# Side-chain chemistry of a minibinder against a 4Fe-4S dicluster protein

The site on this 4Fe-4S dicluster domain-containing protein from a Deltaproteobacteria bacterium posed a mixed chemical problem. Nonpolar patches on its loops, strands and helices lay beside lysines and arginines, so a helical binder of 94 residues had to cover hydrophobic surface while accommodating positive charge. All structures and effects on binding described here were computed, not measured.

Target sequence: MKKIVIYPERCTGCRLCESICVLYNDKVNDLSRSRIRILKKHSLGLSTPVVCSQCKKPPCGKACPVDAIHKDDDGCVKIDQETCIGCEACVSACPFGVMMALPDKVVKCELCDGDPQCVKYCMTNAIEYGEVETAVRERRRRSMNLSIEELAGC

Starting binder: NEIEKLIKKIARALKNGDKEEAQKYAEQFFETVLEMFEKFSEKRKARKENSETVKHLKKQFQLFLKVFDEIDDDEIEYFLYQLQIKLIFAIARQ

The two are predicted to dock like this:
Amino acid sequence: MKKIVIYPERCTGCRLCESICVLYNDKVNDLSRSRIRILKKHSLGLSTPVVCSQCKKPPCGKACPVDAIHKDDDGCVKIDQETCIGCEACVSACPFGVMMALPDKVVKCELCDGDPQCVKYCMTNAIEYGEVETAVRERRRRSMNLSIEELAGC
Amino acid sequence: NEIEKLIKKIARALKNGDKEEAQKYAEQFFETVLEMFEKFSEKRKARKENSETVKHLKKQFQLFLKVFDEIDDDEIEYFLYQLQIKLIFAIARQ
């Protein structure tokens, strides 16, 4: 299945992906509502996007007491907002921390129904929309190679 | 350098389809990263928020282990990268 593929090394931390996400999905300029988030430490020159990986067997779905969370035919993990009761069990169950309890609803990245807007505006291709094949996995792994000792001054 | 060796061992185990071996190395990875964080926190006069950060990361790692067999190999590698970034951020706040 296609999903958001992250190459952290390429990320400049510009946060345009956050802005586009909130404008497209919620038509507001409130970055706290973005389904994709940038973890950034300017003093170290480090930044990386964080977004739902569309898990094969989603822990958020297993945690939902009303079965509001399911995968569609394309493998996208979606929340049925009419069934959701707002209990936030899915937020606590996600190991990646990419489920969000907003004041009005619980949300996650749902790939903009197969047309992810954030990818279109990423100038450095730090995020792409595609399948994770062996060659893609190898490129991505190289992009994630950090030395904690060097960055932390050890 | 120890972290890099463990990441390579995890990646090799995942290539071989040995998720049990990959999980054991992932546990060693997390223990090593926490030891380094505690060492750096002592040098930099650790704050109380560093203790809360460690508690949060331990909880997140336990959630990850609970579903380790059910997430894709690339997601495992990405999670470990996320963990490193969050720890580096916590160290840099000091």

Mutations were numbered along the binder. Each mutant was built on, and compared with, the incumbent, meaning the best design up to that point.

## E4K, L63M and Q82D

E4K, L63M and Q82D probably made a far worse binder. In the starting design, L63 of helix 3 had rested against target A93 and P95, while E4 and Q82 had only grazed the target. The mutant could not be placed reliably, so no contacts explained the loss.

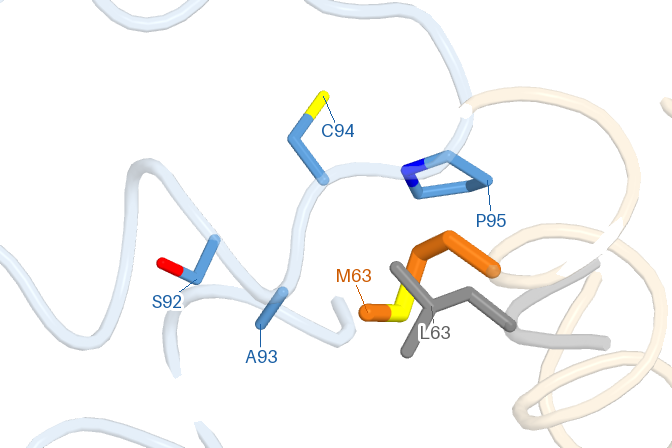
L63M near target A93 and P95, with the old side chain gray, the new one orange and target residues blue. Dashes in these pictures mark polar contacts in a single prediction; the text follows the consensus of the predictions, so the two can differ.

## I7D, E77Q and F79R

Computationally, the binder carrying I7D, E77Q and F79R bound far less favorably than the incumbent. I7 had made no lasting contact, E77 had adjoined target R141, and F79 of helix 4 had covered target P95 and F96. No dependable complex emerged. A charged arginine plausibly suited that nonpolar loop poorly, although its effect was not isolated.

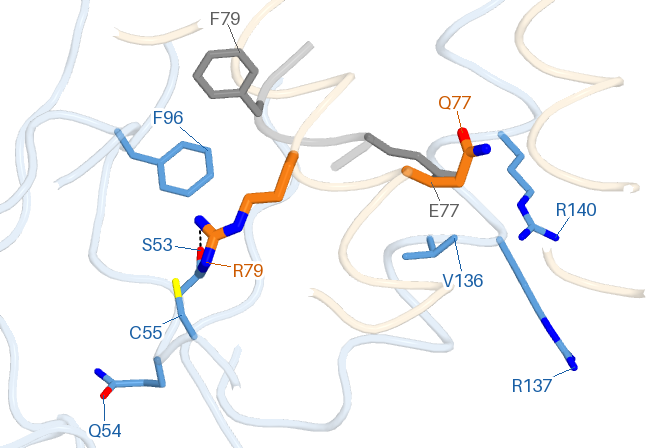
F79R and E77Q with target S53, F96, R137 and R140.

## D73W, Y78L and F79T

When the D73W, Y78L, F79T mutant was set against the incumbent, its predicted binding was greatly inferior. D73 had been peripheral, but Y78 had lain against target I6, F96 and R140 and hydrogen-bonded to the backbone of target P49. The pose became uncertain. Removing the neighboring rings at 78 and 79 may have left target F96 poorly covered.

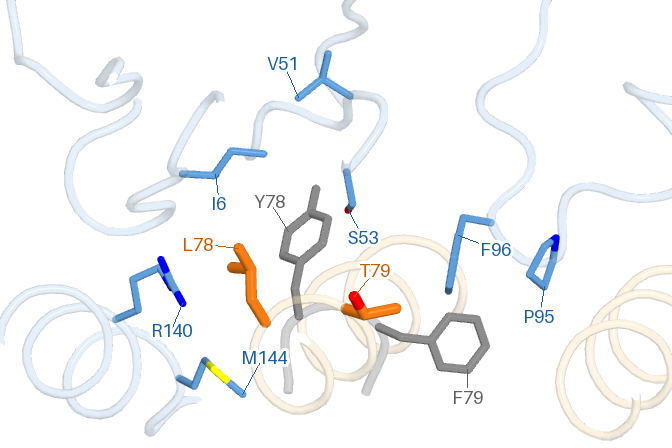
Y78L and F79T among target I6, P95, F96 and R140.

## D72S, K86N and A92L

D72S, K86N and A92L gave what was probably a much weaker binder. Loop residues D72 and A92 had touched target K56 and L44, respectively, and K86 had brushed target F96. These modest contacts did not explain why the mutant lacked a credible pose.

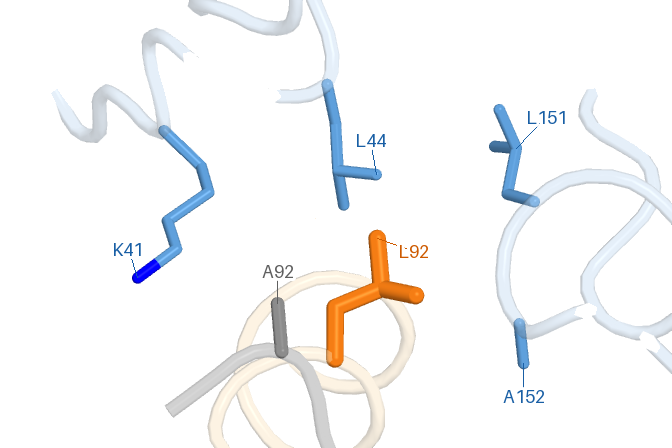
A92L, overlaid on the earlier design's pose, near target K41, L44 and L151.

## N1F, Q84M and K86G

In the calculation, the binder with N1F, Q84M and K86G compared very unfavorably with the incumbent. N1 had skimmed target E149, and Q84 had leaned on target I148. Again no binding mode was established. Glycine at 86 could have destabilized helix 4, but this remained conjecture.

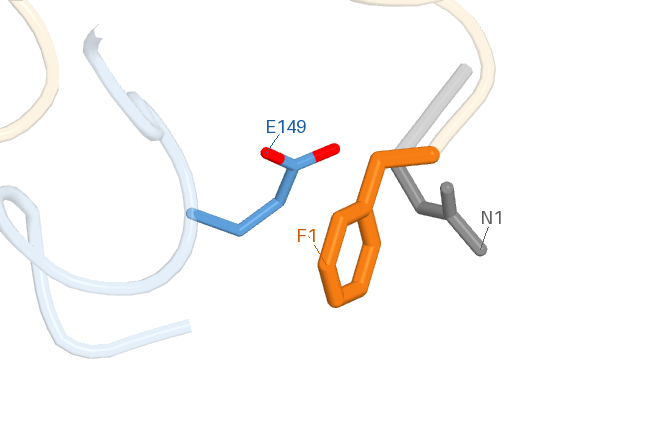
N1F, overlaid on the earlier design's pose, beside target E149.

## I7K, Q60R and E70D

Set against the incumbent, the I7K, Q60R, E70D mutant showed superior predicted binding. The longer K7 reached from helix 1 to the fringe of target M144, N145 and L146. R60 gave up the glutamine's hydrogen bond to the target P95 backbone and met that loop only lightly, while D70 preserved the contact with target K57 and the salt bridge to target K62.

Elsewhere, binder D72 and E75 gained salt bridges to target K3 and R140, respectively, and I71 reached target F96, although Y78 and I85 each lost some packing. The benefit may therefore have come from a resettling of the interface. All three mutations were carried forward.

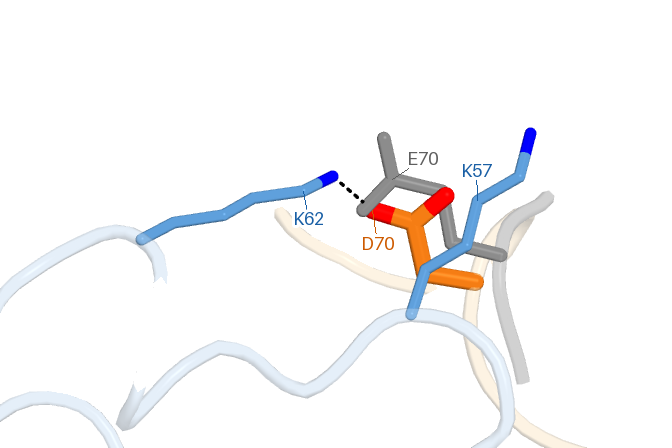
E70D beside target K57 and K62.

## V67Y, I71F and K86R

V67Y, I71F and K86R probably produced a better binder. In helix 3, Y67 kept the valine's contact with target P59 and extended to target K62. In the following loop, I71 had touched only target F96, whereas F71 spanned target C55, P59, P95 and F96. R86 lay against target L39, as the lysine had.

Binder K7 also gained a hydrogen bond to the target L146 backbone, while D72 and E75 lost their salt bridges to target K3. Aromatic faces stack well on prolines, so broader coverage was a plausible, though unisolated, source of the gain. This mutant became the incumbent.

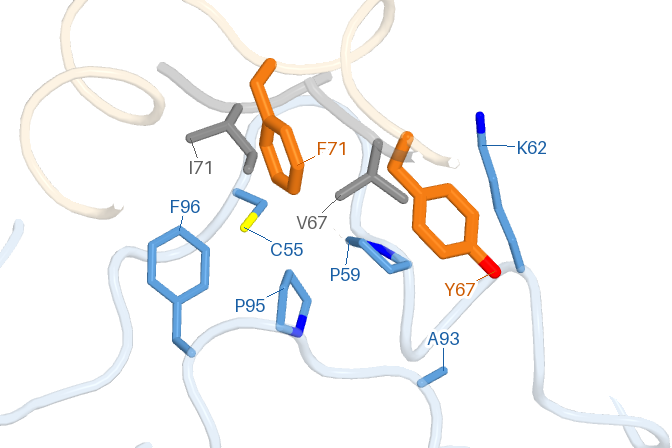
I71F and V67Y with target C55, P59, K62, P95 and F96.

## E4M, D72T and I85V

Computationally, the binder carrying E4M, D72T and I85V bound comparably to the incumbent. Position 4 stayed marginal, and T72 settled more closely on target K56. The smaller V85 retained target T48 and exchanged target L146 for M144, suggesting that either branched aliphatic residue could serve there. The incumbent was kept.

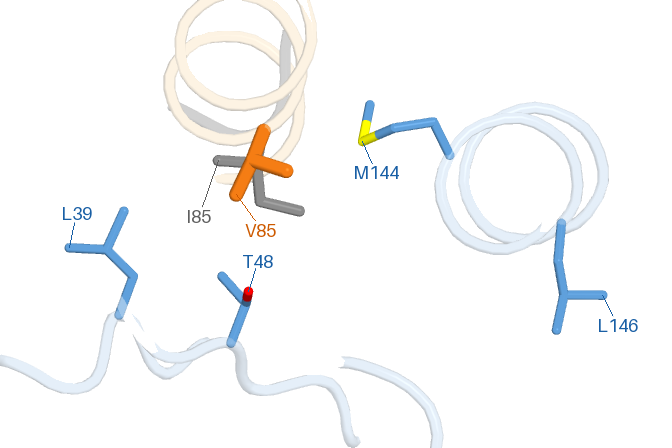
I85V near target T48, M144 and L146.

## E4L, F89M and A92Q

The E4L, F89M, A92Q mutant was essentially indistinguishable from the incumbent in predicted binding. L4 and Q92 made no lasting contacts. M89 lost target L44 but preserved the phenylalanine's contacts with target L39, K40, K41 and L46, along with its backbone hydrogen bond to target K41. A long, flexible nonpolar chain apparently could stand in for the ring. The mutations were not adopted.

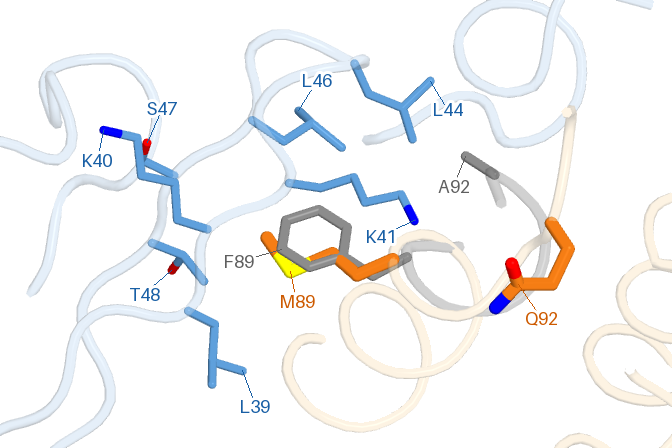
F89M and A92Q with target L39, K40, K41, L44 and L46.

## F71H, E75K and Y81W

F71H, E75K and Y81W probably yielded a far worse binder. H71 retained only glancing contact with target P95 and F96. K75 traded a hydrogen bond to the target K56 backbone for one to target S53, but brought positive charge close to target K3. W81 lost the tyrosine's hydrogen bond to target T48 and its contact with target L146. Charge repulsion was an attractive explanation, though the losses at 71 and 81 may have added to it.

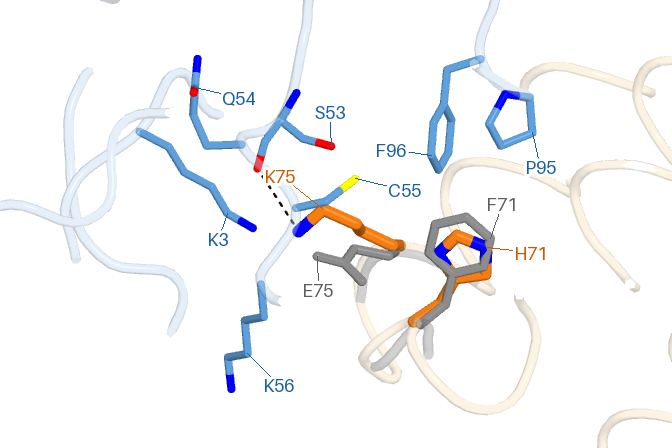
E75K and F71H with target K3, S53, K56, P95 and F96.

## E4M, R60N and L63A

In the model, the binder with E4M, R60N and L63A bound less favorably than the incumbent. N60 still touched target P95 but lacked the hydrogen bond that R60 now made to the target F96 backbone. A63 no longer reached target A93. Since E4M remained peripheral and had appeared in a neutral mutant, the shortened side chains of helix 3 were the likelier cause.

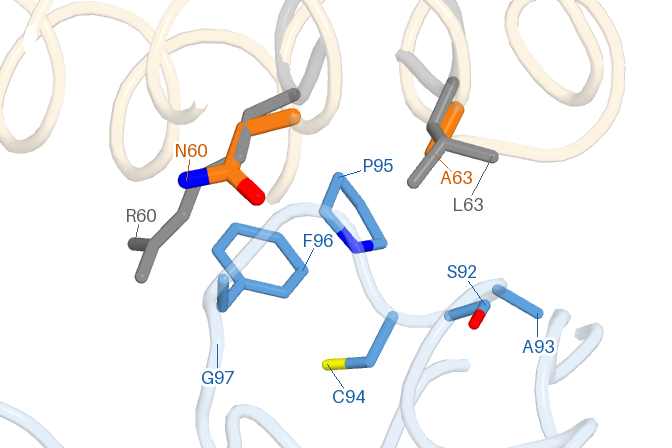
L63A and R60N beside target A93, P95 and F96.

## M36H, F40Y and R44H

Against the incumbent, the M36H, F40Y, R44H mutant had about equal predicted binding. All three positions lay in helix 2. H36 replaced nonpolar contact with target I148 and E149 by a hydrogen bond to the latter. Y40 lost target C154 and only skimmed target A152, and H44 made no stable contact. This edge of the interface seemed permissive, and the incumbent stood.

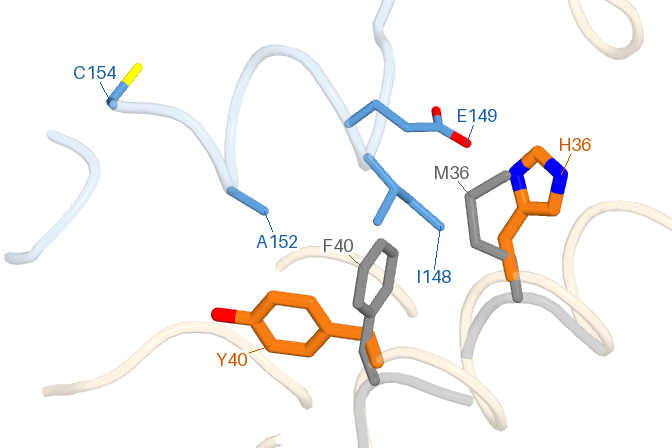
M36H and F40Y near target I148, E149, A152 and C154.

## L63A, F79E and Y81H

L63A, F79E and Y81H probably made a worse binder. A63 again lost target A93. E79 hydrogen-bonded to target S53 and kept target F96 but relinquished target P95. H81 left the tyrosine's site among target P8, T48, M144 and L146 for target R139. The whole pose shifted, bringing binder D72 near the like-charged target E133. Reduced nonpolar anchoring may have allowed this movement.

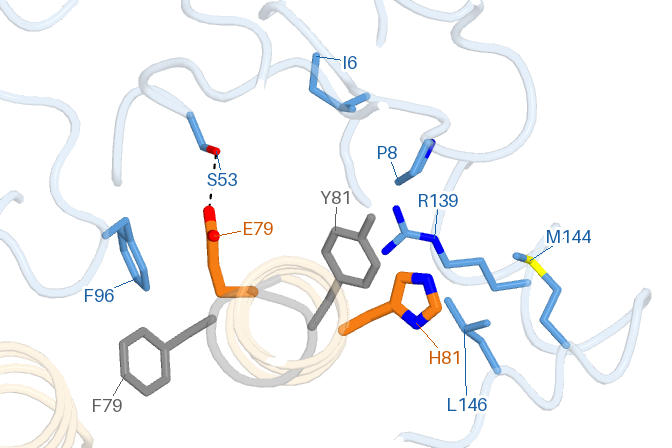
Y81H and F79E with target P8, S53, F96, R139 and M144.

## E77T, Q82F and I85F

Computationally, the binder carrying E77T, Q82F and I85F compared unfavorably with the incumbent. T77 forfeited salt bridges to target R137 and R141, although binder D73 switched its own bridge from the former arginine to the latter. F82 added target V50 to its contact with target F96. F85 kept target T48, lost target L146 and spread onto target L39, L46 and S47. The added bulk may have disturbed the seating of helix 4 despite the new contacts.

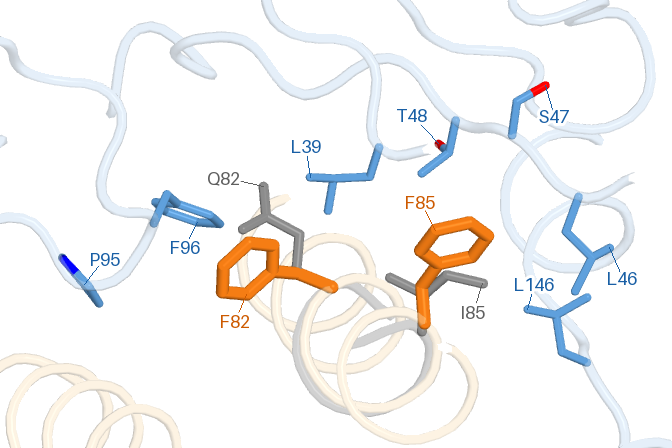
I85F and Q82F with target L39, L46, T48, F96 and L146.

## F71L, D73A and Y81Q

The F71L, D73A, Y81Q mutant proved comparable to the incumbent in predicted binding. L71 merely brushed target C55 and P59, A73 lost the salt bridge to target R137, and Q81 only grazed target P8 and S143. New contacts from binder F40 and I91 around target I148 may have compensated, but did not fully explain the result. Neither the ring at 71 nor that at 81 appeared indispensable. The incumbent was retained.

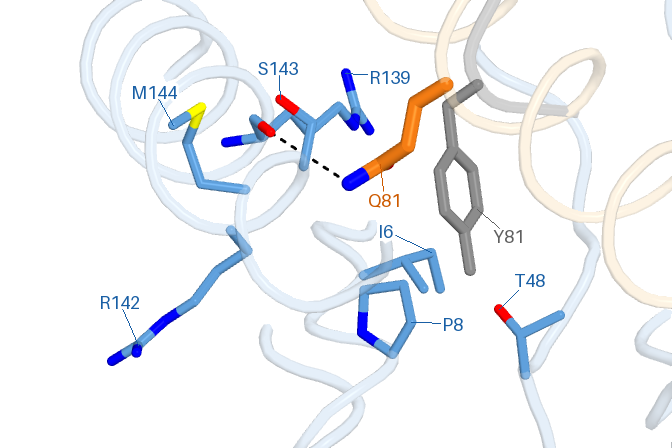
Y81Q near target P8, T48, S143 and M144.

## Y67V, D72Y and F89L

Y67V, D72Y and F89L probably gave a far weaker binder. V67 lost target K62, and Y72 rested against target K56. Of the residues that F89 had covered, L89 touched only target K41, and binder Y81 also lost its hydrogen bond to target T48. Because methionine had been tolerated at 89, reach seemed to matter more there than aromaticity, although the other two mutations could have contributed.

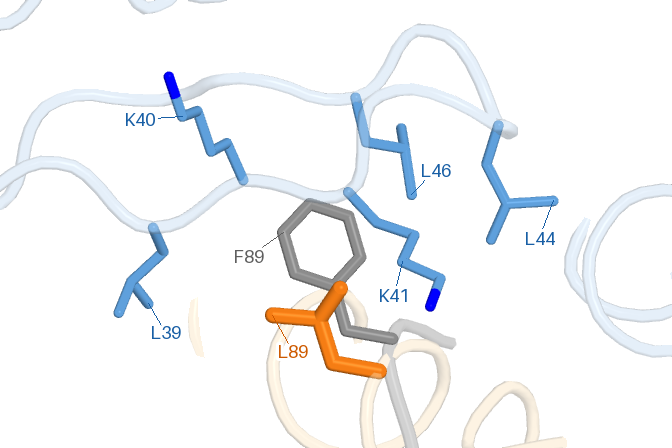
F89L with target L39, K40, K41, L44 and L46.

## F40E, E77Q and Q94H

In the calculation, the binder with F40E, E77Q and Q94H bound about as well as the incumbent. E40 kept only slight contact with target A152, and the terminal H94 had no persistent partner. Q77 gave up the salt bridges to target R137 and R141, which suggested that these were dispensable and that E77Q was unlikely to explain the earlier loss alongside I7D and F79R. The incumbent was unchanged.

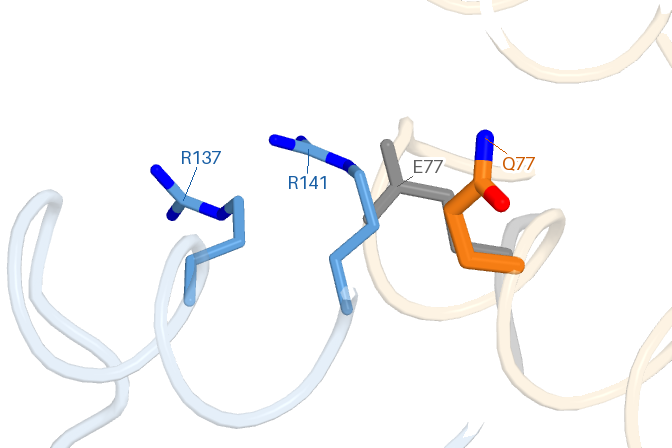
E77Q beside target R137 and R141.

## S41R, R60Q and I88H

Set against the incumbent, the S41R, R60Q, I88H mutant showed inferior predicted binding. Position 41 remained out of contact. Q60 hydrogen-bonded to the backbone of target P95 instead of F96. I88 had nestled among target L146, I148 and L151, whereas H88 retained only the last. A polar imidazole plausibly matched this aliphatic patch poorly, but the reversion at 60 could have shared the cost.

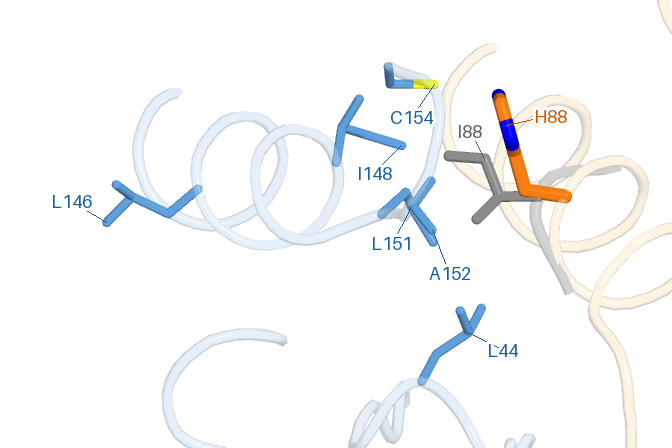
I88H with target L146, I148 and L151.

## The resulting design

The best design carried I7K, Q60R, V67Y, E70D, I71F and K86R. It was predicted to bind far better than the starting design, through a confidently modelled interface.

Final binder: NEIEKLKKKIARALKNGDKEEAQKYAEQFFETVLEMFEKFSEKRKARKENSETVKHLKKRFQLFLKYFDDFDDDEIEYFLYQLQIRLIFAIARQ

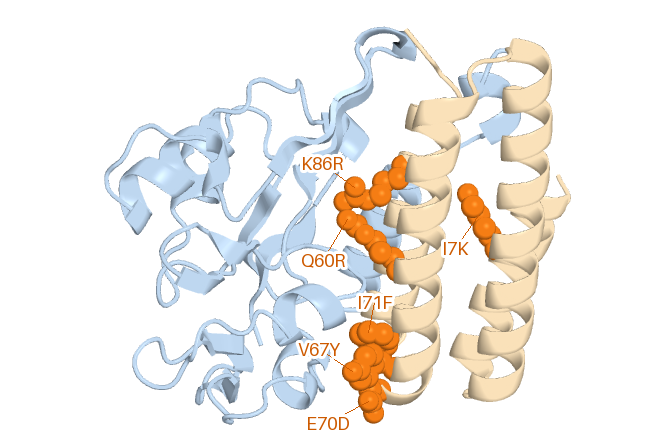
The final complex, with the target pale blue, the binder pale orange and side chains that differed from the start as orange spheres.

## What the predictions favored

Because mutations came in groups, all positional preferences were inferences. The predictions favored broad nonpolar coverage of target P59 and the A93–F96 segment, supplied by binder L63, Y67, F71, Y78 and F79, with R60 hydrogen-bonding to the target backbone. Every mutant that replaced L63 or F79 fared worse, whereas leucine was tolerated at 71 in one combination.

Further along helix 4, they favored isoleucine or valine at 85 against target T48, an aliphatic residue at 88 against target L146, I148 and L151, and phenylalanine or methionine at 89, long enough to span target L39–K41 and L46. Tyrosine at 81 combined packing with a hydrogen bond, though glutamine was accepted in one background.

Acidic residues at 70, 74 and 75 complemented the target's basic rim, while the charges at 73 and 77 appeared optional, as did the hydrogen bond from K7. Positions 4, 36, 40, 44 and 94 accepted substitution. The changes to avoid, judging from the mutants that contained them, were positive charge at 75 beside target K3, polar or charged residues at 79 and 88, added bulk at 82 and 85, and shorter side chains at 63 or, as with leucine, at 89.